Nanobody design against a thrombospondin-like N-terminal domain-containing protein

The target is a thrombospondin-like N-terminal domain-containing protein from Euteleosteomorpha.

Target sequence: MIYTVCSQCESILPFSGPSIVNHPSSEPVDVLKVLEFQNYPEGVRKTSGFCTNRRASKPDTAYRVAKQVQFSVPTTQLFPGGVFPEDFSILTTVRPKSGLQSFLLSIYNEQGVQQLGVEVGRSPVFLYEDQTGKPAPEDYPLFSTLNLADGKWHRVAISVEKKTVTIIVDCKKKIAKPLLRSDQASVSTNGITVFGTRILDEEVFQGDIQQLLIVPDAKAAYDYCEHYSPDCDTPHGDSLQAQEPEEEVSQPGRMRRVFNCSST

Starting nanobody, numbered sequentially like the target: EVQLVESGGGLVQPGGSLRLSCAASGFTIKKSQLSWVRQAPGKGLEWVSYIFVSIDYSNYADSVKGRFTISRDNSKNTLYLQMNSLRAEDTASYYCARRGKYGGEYDVWGQGTLVTVSS

Predicted complex (target, then binder):
Amino acid sequence: MIYTVCSQCESILPFSGPSIVNHPSSEPVDVLKVLEFQNYPEGVRKTSGFCTNRRASKPDTAYRVAKQVQFSVPTTQLFPGGVFPEDFSILTTVRPKSGLQSFLLSIYNEQGVQQLGVEVGRSPVFLYEDQTGKPAPEDYPLFSTLNLADGKWHRVAISVEKKTVTIIVDCKKKIAKPLLRSDQASVSTNGITVFGTRILDEEVFQGDIQQLLIVPDAKAAYDYCEHYSPDCDTPHGDSLQAQEPEEEVSQPGRMRRVFNCSST
Amino acid sequence: EVQLVESGGGLVQPGGSLRLSCAASGFTIKKSQLSWVRQAPGKGLEWVSYIFVSIDYSNYADSVKGRFTISRDNSKNTLYLQMNSLRAEDTASYYCARRGKYGGEYDVWGQGTLVTVSS
């Protein structure tokens, strides 16, 4: 049952006007827009993005996410048609604080089982578990040669196609691994999506993020730098890391963006 | 050690109400994902409801949505299930359970409390 329409749900694809076309959506899902990062909720502020000089457009901006801040939204807000694509890409432009180990994105089904997780850190895991429980945790793809939390900007693209997951880092390093999911694997849209952590984890994302897209096309990952993150003349890769004041507040992670659509 | 202990089960008429409690010891529920799961006589386990306590997010099986409410009291380290408008098919042993970190299996179970809705 679809719950009551939320007045704050326009942040994914700012209601682009009615396309009468009921296609199974080829549109990218802009996770940060659905979470309303453009409105700078508490714990999110504007900062310089990946590129400080582009030929055809203005300099990038990004969101700096404070320590101990996490966000959630019903997954139906990301996928109002109720279908999570079987094959897809995840595209993200991110600068995690050096040494960070946390999930950037976590998706839970209606029974509270985590079905998708994108980790940033050293040796990041790609957590995927379909409706039959596959793959089991010991078979989650692990990218043991990567460190995404070295204090630098990274453009990360993840392609899920059939029984393969491929990660592409900085438009160069490409690693493919088996994804031992069942045939017709699915991720439920009837649960909750969390940015910046896995709920049982103590670590919460801290750093800069410019983009986080879910695209219902596994090929989009291979075109990330050309199509979704075009050429940059001056990358912002030489900035000092972590000049933020010491954070002494150990408040429990508080969800800020649970939309007021709670008639489930 | 780590335990979950249910209480509050009993005999109730159709249309009646009952509140179950689940006292946790050996861990704090504030940082946990906790569920109610039931088993009707001669049947398999059926998930009823869960809560992510730290973010106060909960969800329900369709069979109980609108009639049952999961809640908790962190200061008493206790989970609750308020059951209203009870039906004969709600007759079951009710268990609370903690889901493990990776989300696939429950790693702590209570002993269960029997709810009988007489028809």

All structures and outcomes here are computed, and none has been checked by experiment.

1. Y50L, in the binder's CDR2, is predicted to stabilize the complex. Y50 lies against target loop residues Q111 and G112, whereas leucine touches only Q111. The binder repositions: its framework W47 reaches target E110, its N59 moves a hydrogen bond from the backbone of target E110 to that of N190, and its I55 leaves target I199. The smaller side chain may permit a better seating. This design becomes the baseline.

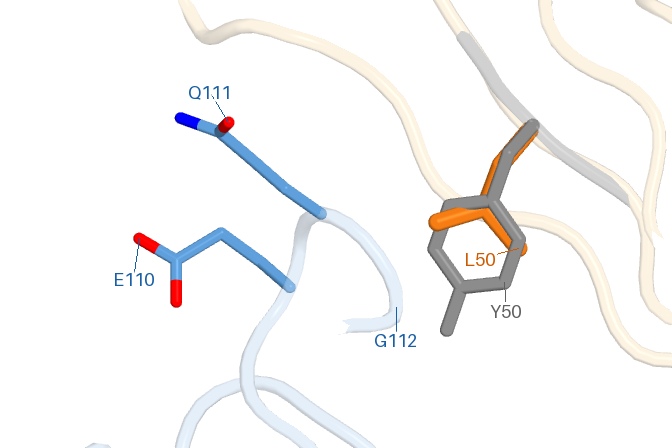
Y50L near target E110, Q111 and G112, with the old binder overlaid on the new pose, the old side chain gray, the new one orange and target residues blue. Dashes in these pictures mark polar contacts in a single prediction; the description keeps to bonds found in a majority of the models.

2. With S32W in CDR1, predicted affinity decreases. Serine only grazes target L200, and tryptophan makes fuller contact, but the binder shifts and its W47 loses target E110. The bulky ring may cost more in overall fit than it gains locally. The baseline stays.

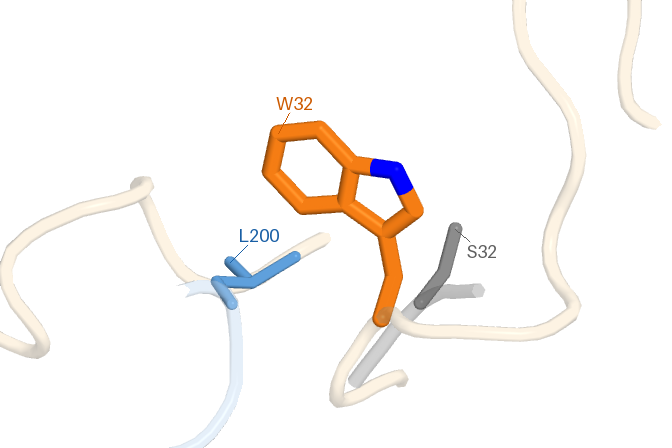
S32W beside target L200.

3. Q33E/L50Y, spanning CDR1 and CDR2, is computed to be unfavorable. Binder position 33 still touches target G112, and the restored tyrosine covers target E110 through G112. As the pose moves, binder N59 returns from target N190 to E110, while K101 gains a backbone hydrogen bond to target R198 and a salt bridge with D201. Design 1 suggests that tyrosine contributes to the loss, leaving the glutamate's effect unresolved. Neither mutation is kept.

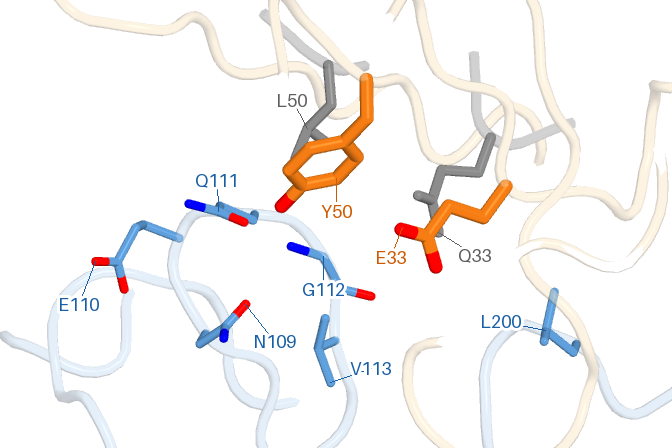
Q33E/L50Y with target N109 through V113 and L200.

4. Q33I makes the modelled interaction stronger. Glutamine at this CDR1 position rests against target G112; isoleucine, in a shifted pose, meets target I199 and L200 instead. Burying an aliphatic side chain against these hydrophobic loop residues plausibly explains the gain. The baseline now carries Q33I/Y50L.

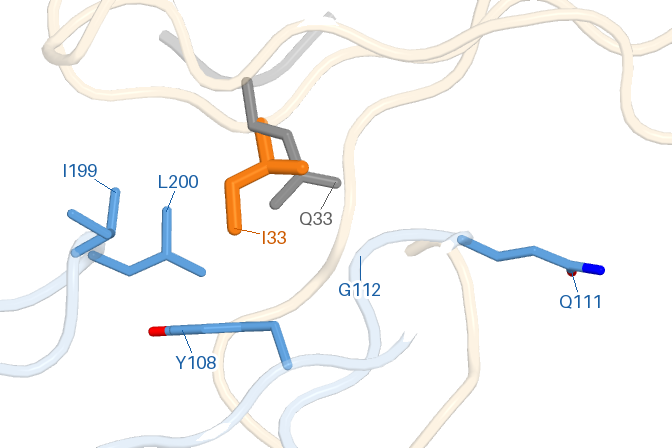
Q33I among target Y108, Q111, G112, I199 and L200.

5. K30S/I33Q, both in CDR1, is predicted to destabilize the complex. Binder position 30 has no consistent target contact as lysine or serine. The pose shifts, and Q33 gives up target I199 and L200 for contact with G112, including a hydrogen bond to its backbone. Given design 4, the lost hydrophobic contact is the likelier cause. The baseline is retained.

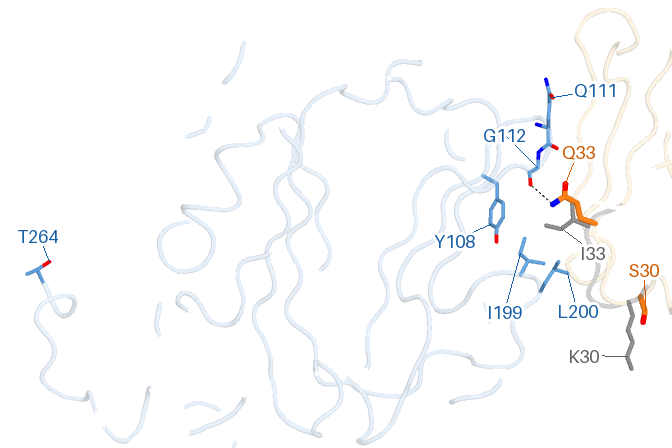
K30S/I33Q with target Y108, Q111, G112, I199 and L200.

6. For N59V in CDR2, the modelled interaction gets weaker. In this baseline, asparagine only brushes target E110 and N190, while valine sits against E110. The binder moves, so that its I33 gains target Y108 and G112 but loses L200, and its I55 reaches target S72. That rearrangement may matter more than the local contact. N59 stays.

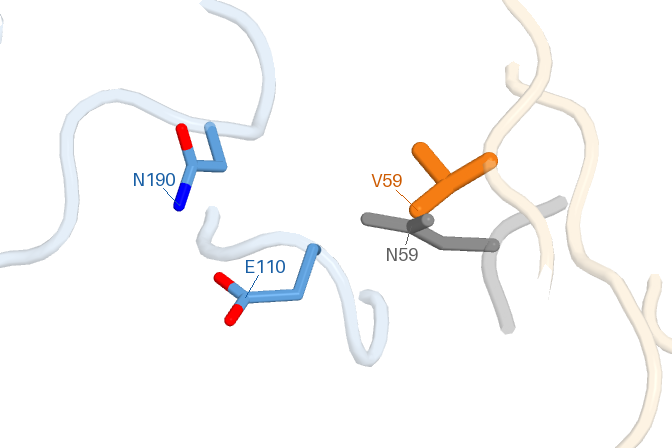
N59V near target E110 and N190.

7. L50Q/Y102P, in CDR2 and CDR3, is computed to be strongly unfavorable. In the baseline, binder L50 touches target Q111 and Y102 touches P137, in a target helix. The variant cannot be placed reliably, so its contacts are unknown. Glutamine adds polarity and proline restricts the loop backbone, but neither can be blamed separately. Both are dropped.

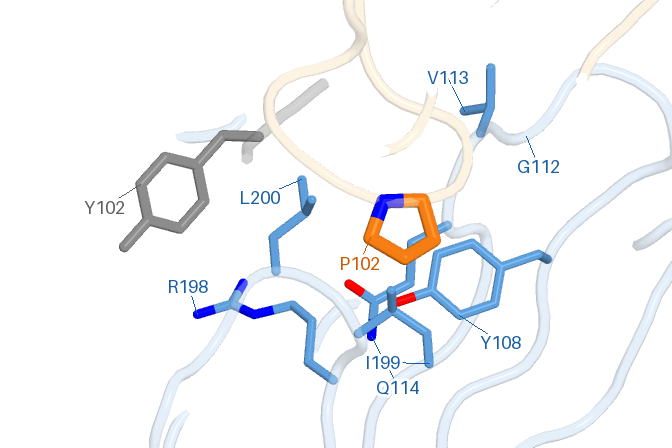
Y102P, with the variant overlaid on the earlier pose, near target Y108, G112 through Q114 and R198 through L200.

8. Predicted affinity increases with Y102E/G104S in CDR3. Glutamate keeps the tyrosine's contact with target P137, adds Y140 and R198, and forms a salt bridge with R198. Where G104 barely reaches target V113 and E129, serine lies against V113 and makes a backbone hydrogen bond to E129. Charge pairing and a better anchored loop are both possible explanations, which this design alone cannot separate. Both mutations join the baseline.

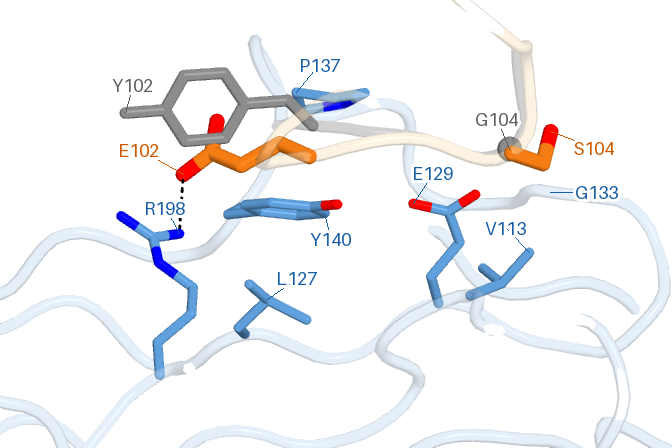
Y102E/G104S with target V113, E129, P137, Y140 and R198.

9. F52L in CDR2 leaves predicted affinity about the same. Phenylalanine spans target Y108, G112, I192 and I199, whereas leucine loses Y108 and only skims the rest. Elsewhere, binder L50 gains target G112, Y57 gains G191, and S104 adds a hydrogen bond to E129, although E102 no longer nestles against R198. The gains may offset the smaller hydrophobic surface. The baseline keeps F52.

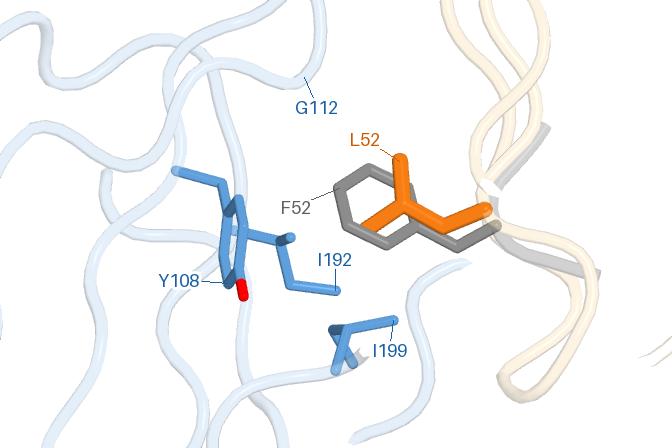
F52L among target Y108, G112, I192 and I199.

10. N59L is computed to be roughly neutral. In the current baseline, this CDR2 asparagine hydrogen-bonds to the backbone of target N190. Leucine trades that bond for contact with target E110, and binder I55 loses target I199. The hydrogen bond thus appears replaceable. Valine fared worse here, but on an earlier baseline, so side-chain shape need not be the difference. The mutation is not kept.

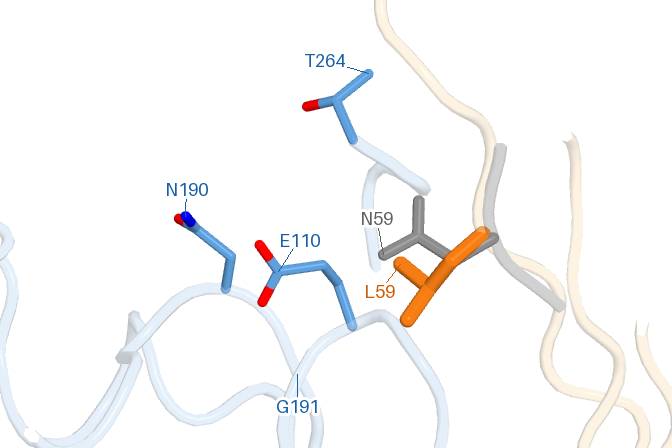
N59L near target E110, N190 and G191.

11. With K101R in CDR3, the modelled interaction is essentially unchanged. Both side chains touch target L200 and form a salt bridge with D201. Arginine adds a hydrogen bond to the L200 backbone, but also brings its positive charge against target R198, and binder G103 loses its backbone hydrogen bond to target Y140. These effects may cancel. K101 remains.

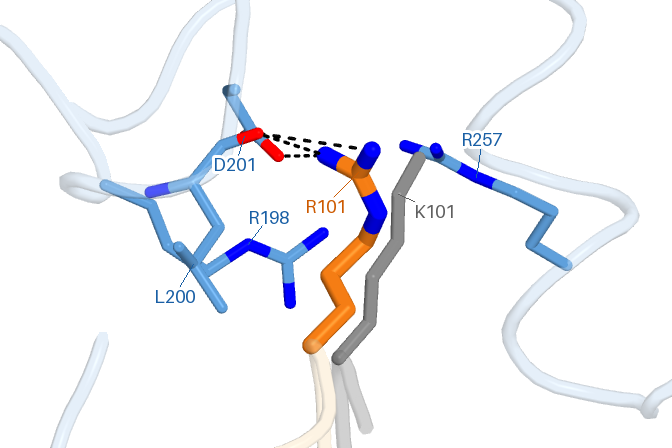
R101 replacing K101 (K101R) near target R198, L200 and D201.

12. Y57E in CDR2 is predicted to destabilize the complex severely. Tyrosine covers I192 on a target strand, while glutamate finds no lasting partner. Binder N59 switches from target N190 to E110, I55 loses target I199, and E102 loses its close fit against R198. Similar secondary losses are tolerated in designs 9 and 10, which points to the uncovered hydrophobic I192 as the likely problem. The baseline stands.

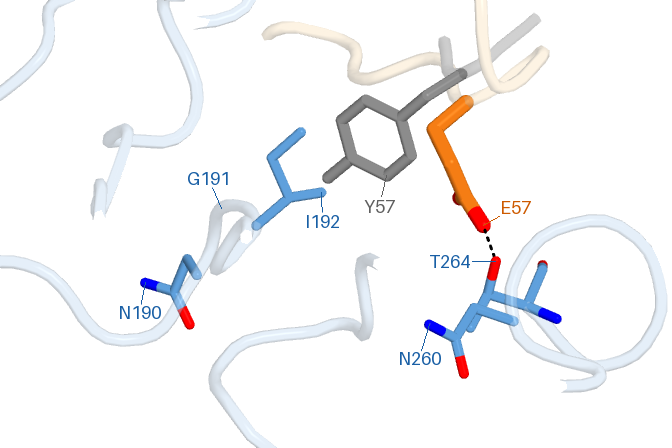
Y57E near target N190, G191 and I192.

13. Predicted affinity decreases sharply with I33Y in CDR1. Tyrosine abandons target I199 and L200, lying against G112 and hydrogen-bonding to the backbones of Q111 and G112. CDR3 also loosens: binder R99 loses target G112, E102 fits less closely against R198, and G103 loses its bond to Y140. As with glutamine, hydrogen bonds seem a poor substitute for the aliphatic contact, and the ring's bulk may add to the cost. I33 is retained.

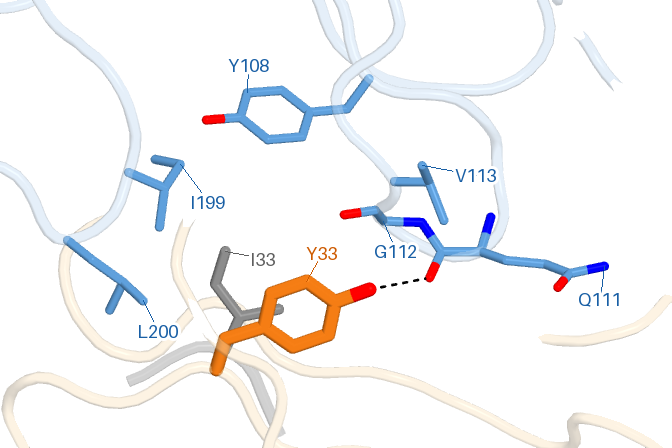
I33Y with target Q111, G112, I199 and L200.

14. S58T has no appreciable effect on predicted affinity. Neither side chain at this CDR2 position engages the target consistently, so the extra methyl group presumably has little to act on. The baseline is unchanged.

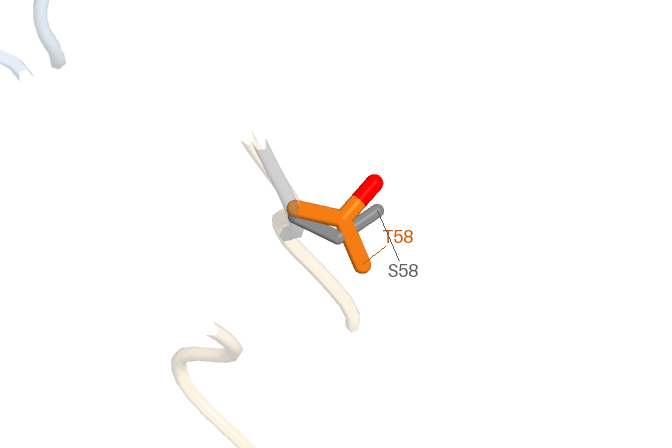
S58T, with no target residue close enough to be drawn.

15. S104G in CDR3 is computed to make little difference. Glycine retains only glancing contact with target V113 and E129, without the backbone hydrogen bond to E129. Binder R99 also loses target G112, and G103 its bond to target Y140. Because this reversal isolates Y102E, the gain in design 8 probably comes mainly from the glutamate. The baseline keeps S104.

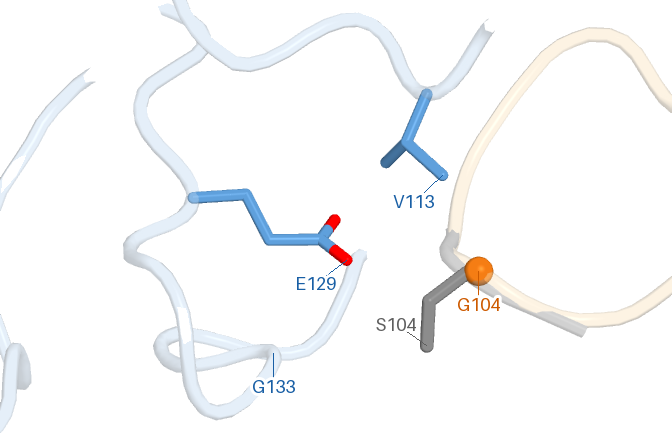
S104G near target V113, E129 and G133.

The best design overall is design 8, carrying Q33I/Y50L/Y102E/G104S. Its modelled interaction is much stronger than that of the starting nanobody, and its interface is predicted with confidence.

Final sequence: EVQLVESGGGLVQPGGSLRLSCAASGFTIKKSILSWVRQAPGKGLEWVSLIFVSIDYSNYADSVKGRFTISRDNSKNTLYLQMNSLRAEDTASYYCARRGKEGSEYDVWGQGTLVTVSS

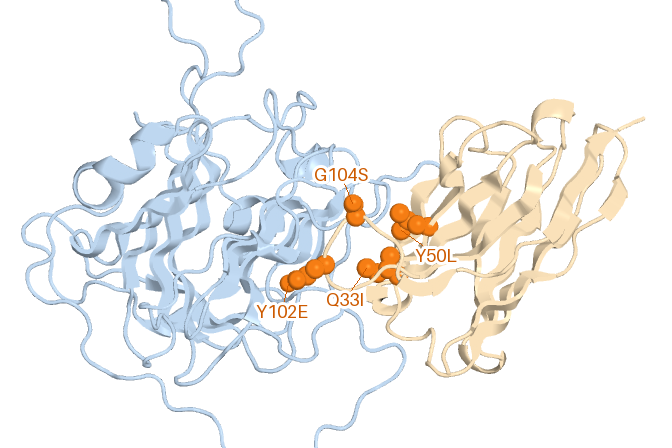
The final complex, with the target pale blue, the binder pale orange and side chains that differ from the start as orange spheres.

For this target, the predictions favor hydrophobic coverage of I192, I199 and L200, with complementary charges alongside. The clearest preferences in the binder are an aliphatic isoleucine at 33 against target I199 and L200, and tyrosine at 57 over target I192. Leucine is favored over tyrosine at binder position 50, beside target Q111, while position 52 accepts phenylalanine or leucine. In CDR3, the predictions favor glutamate at 102, paired with target R198, and accept lysine or arginine at 101, facing target D201. Binder W47 and R99 also hold the target's E110–V113 loop, though neither is varied. Binder positions 58 and 104 tolerate the small changes tried, and 59 accepts leucine.

The predictions argue against glutamine or tyrosine at binder position 33, glutamate at 57, tryptophan at 32, valine at 59 and the L50Q/Y102P combination. Extra hydrogen bonds or contacts are not enough in these models, especially when they come at the expense of the hydrophobic contacts made by binder positions 33 and 57.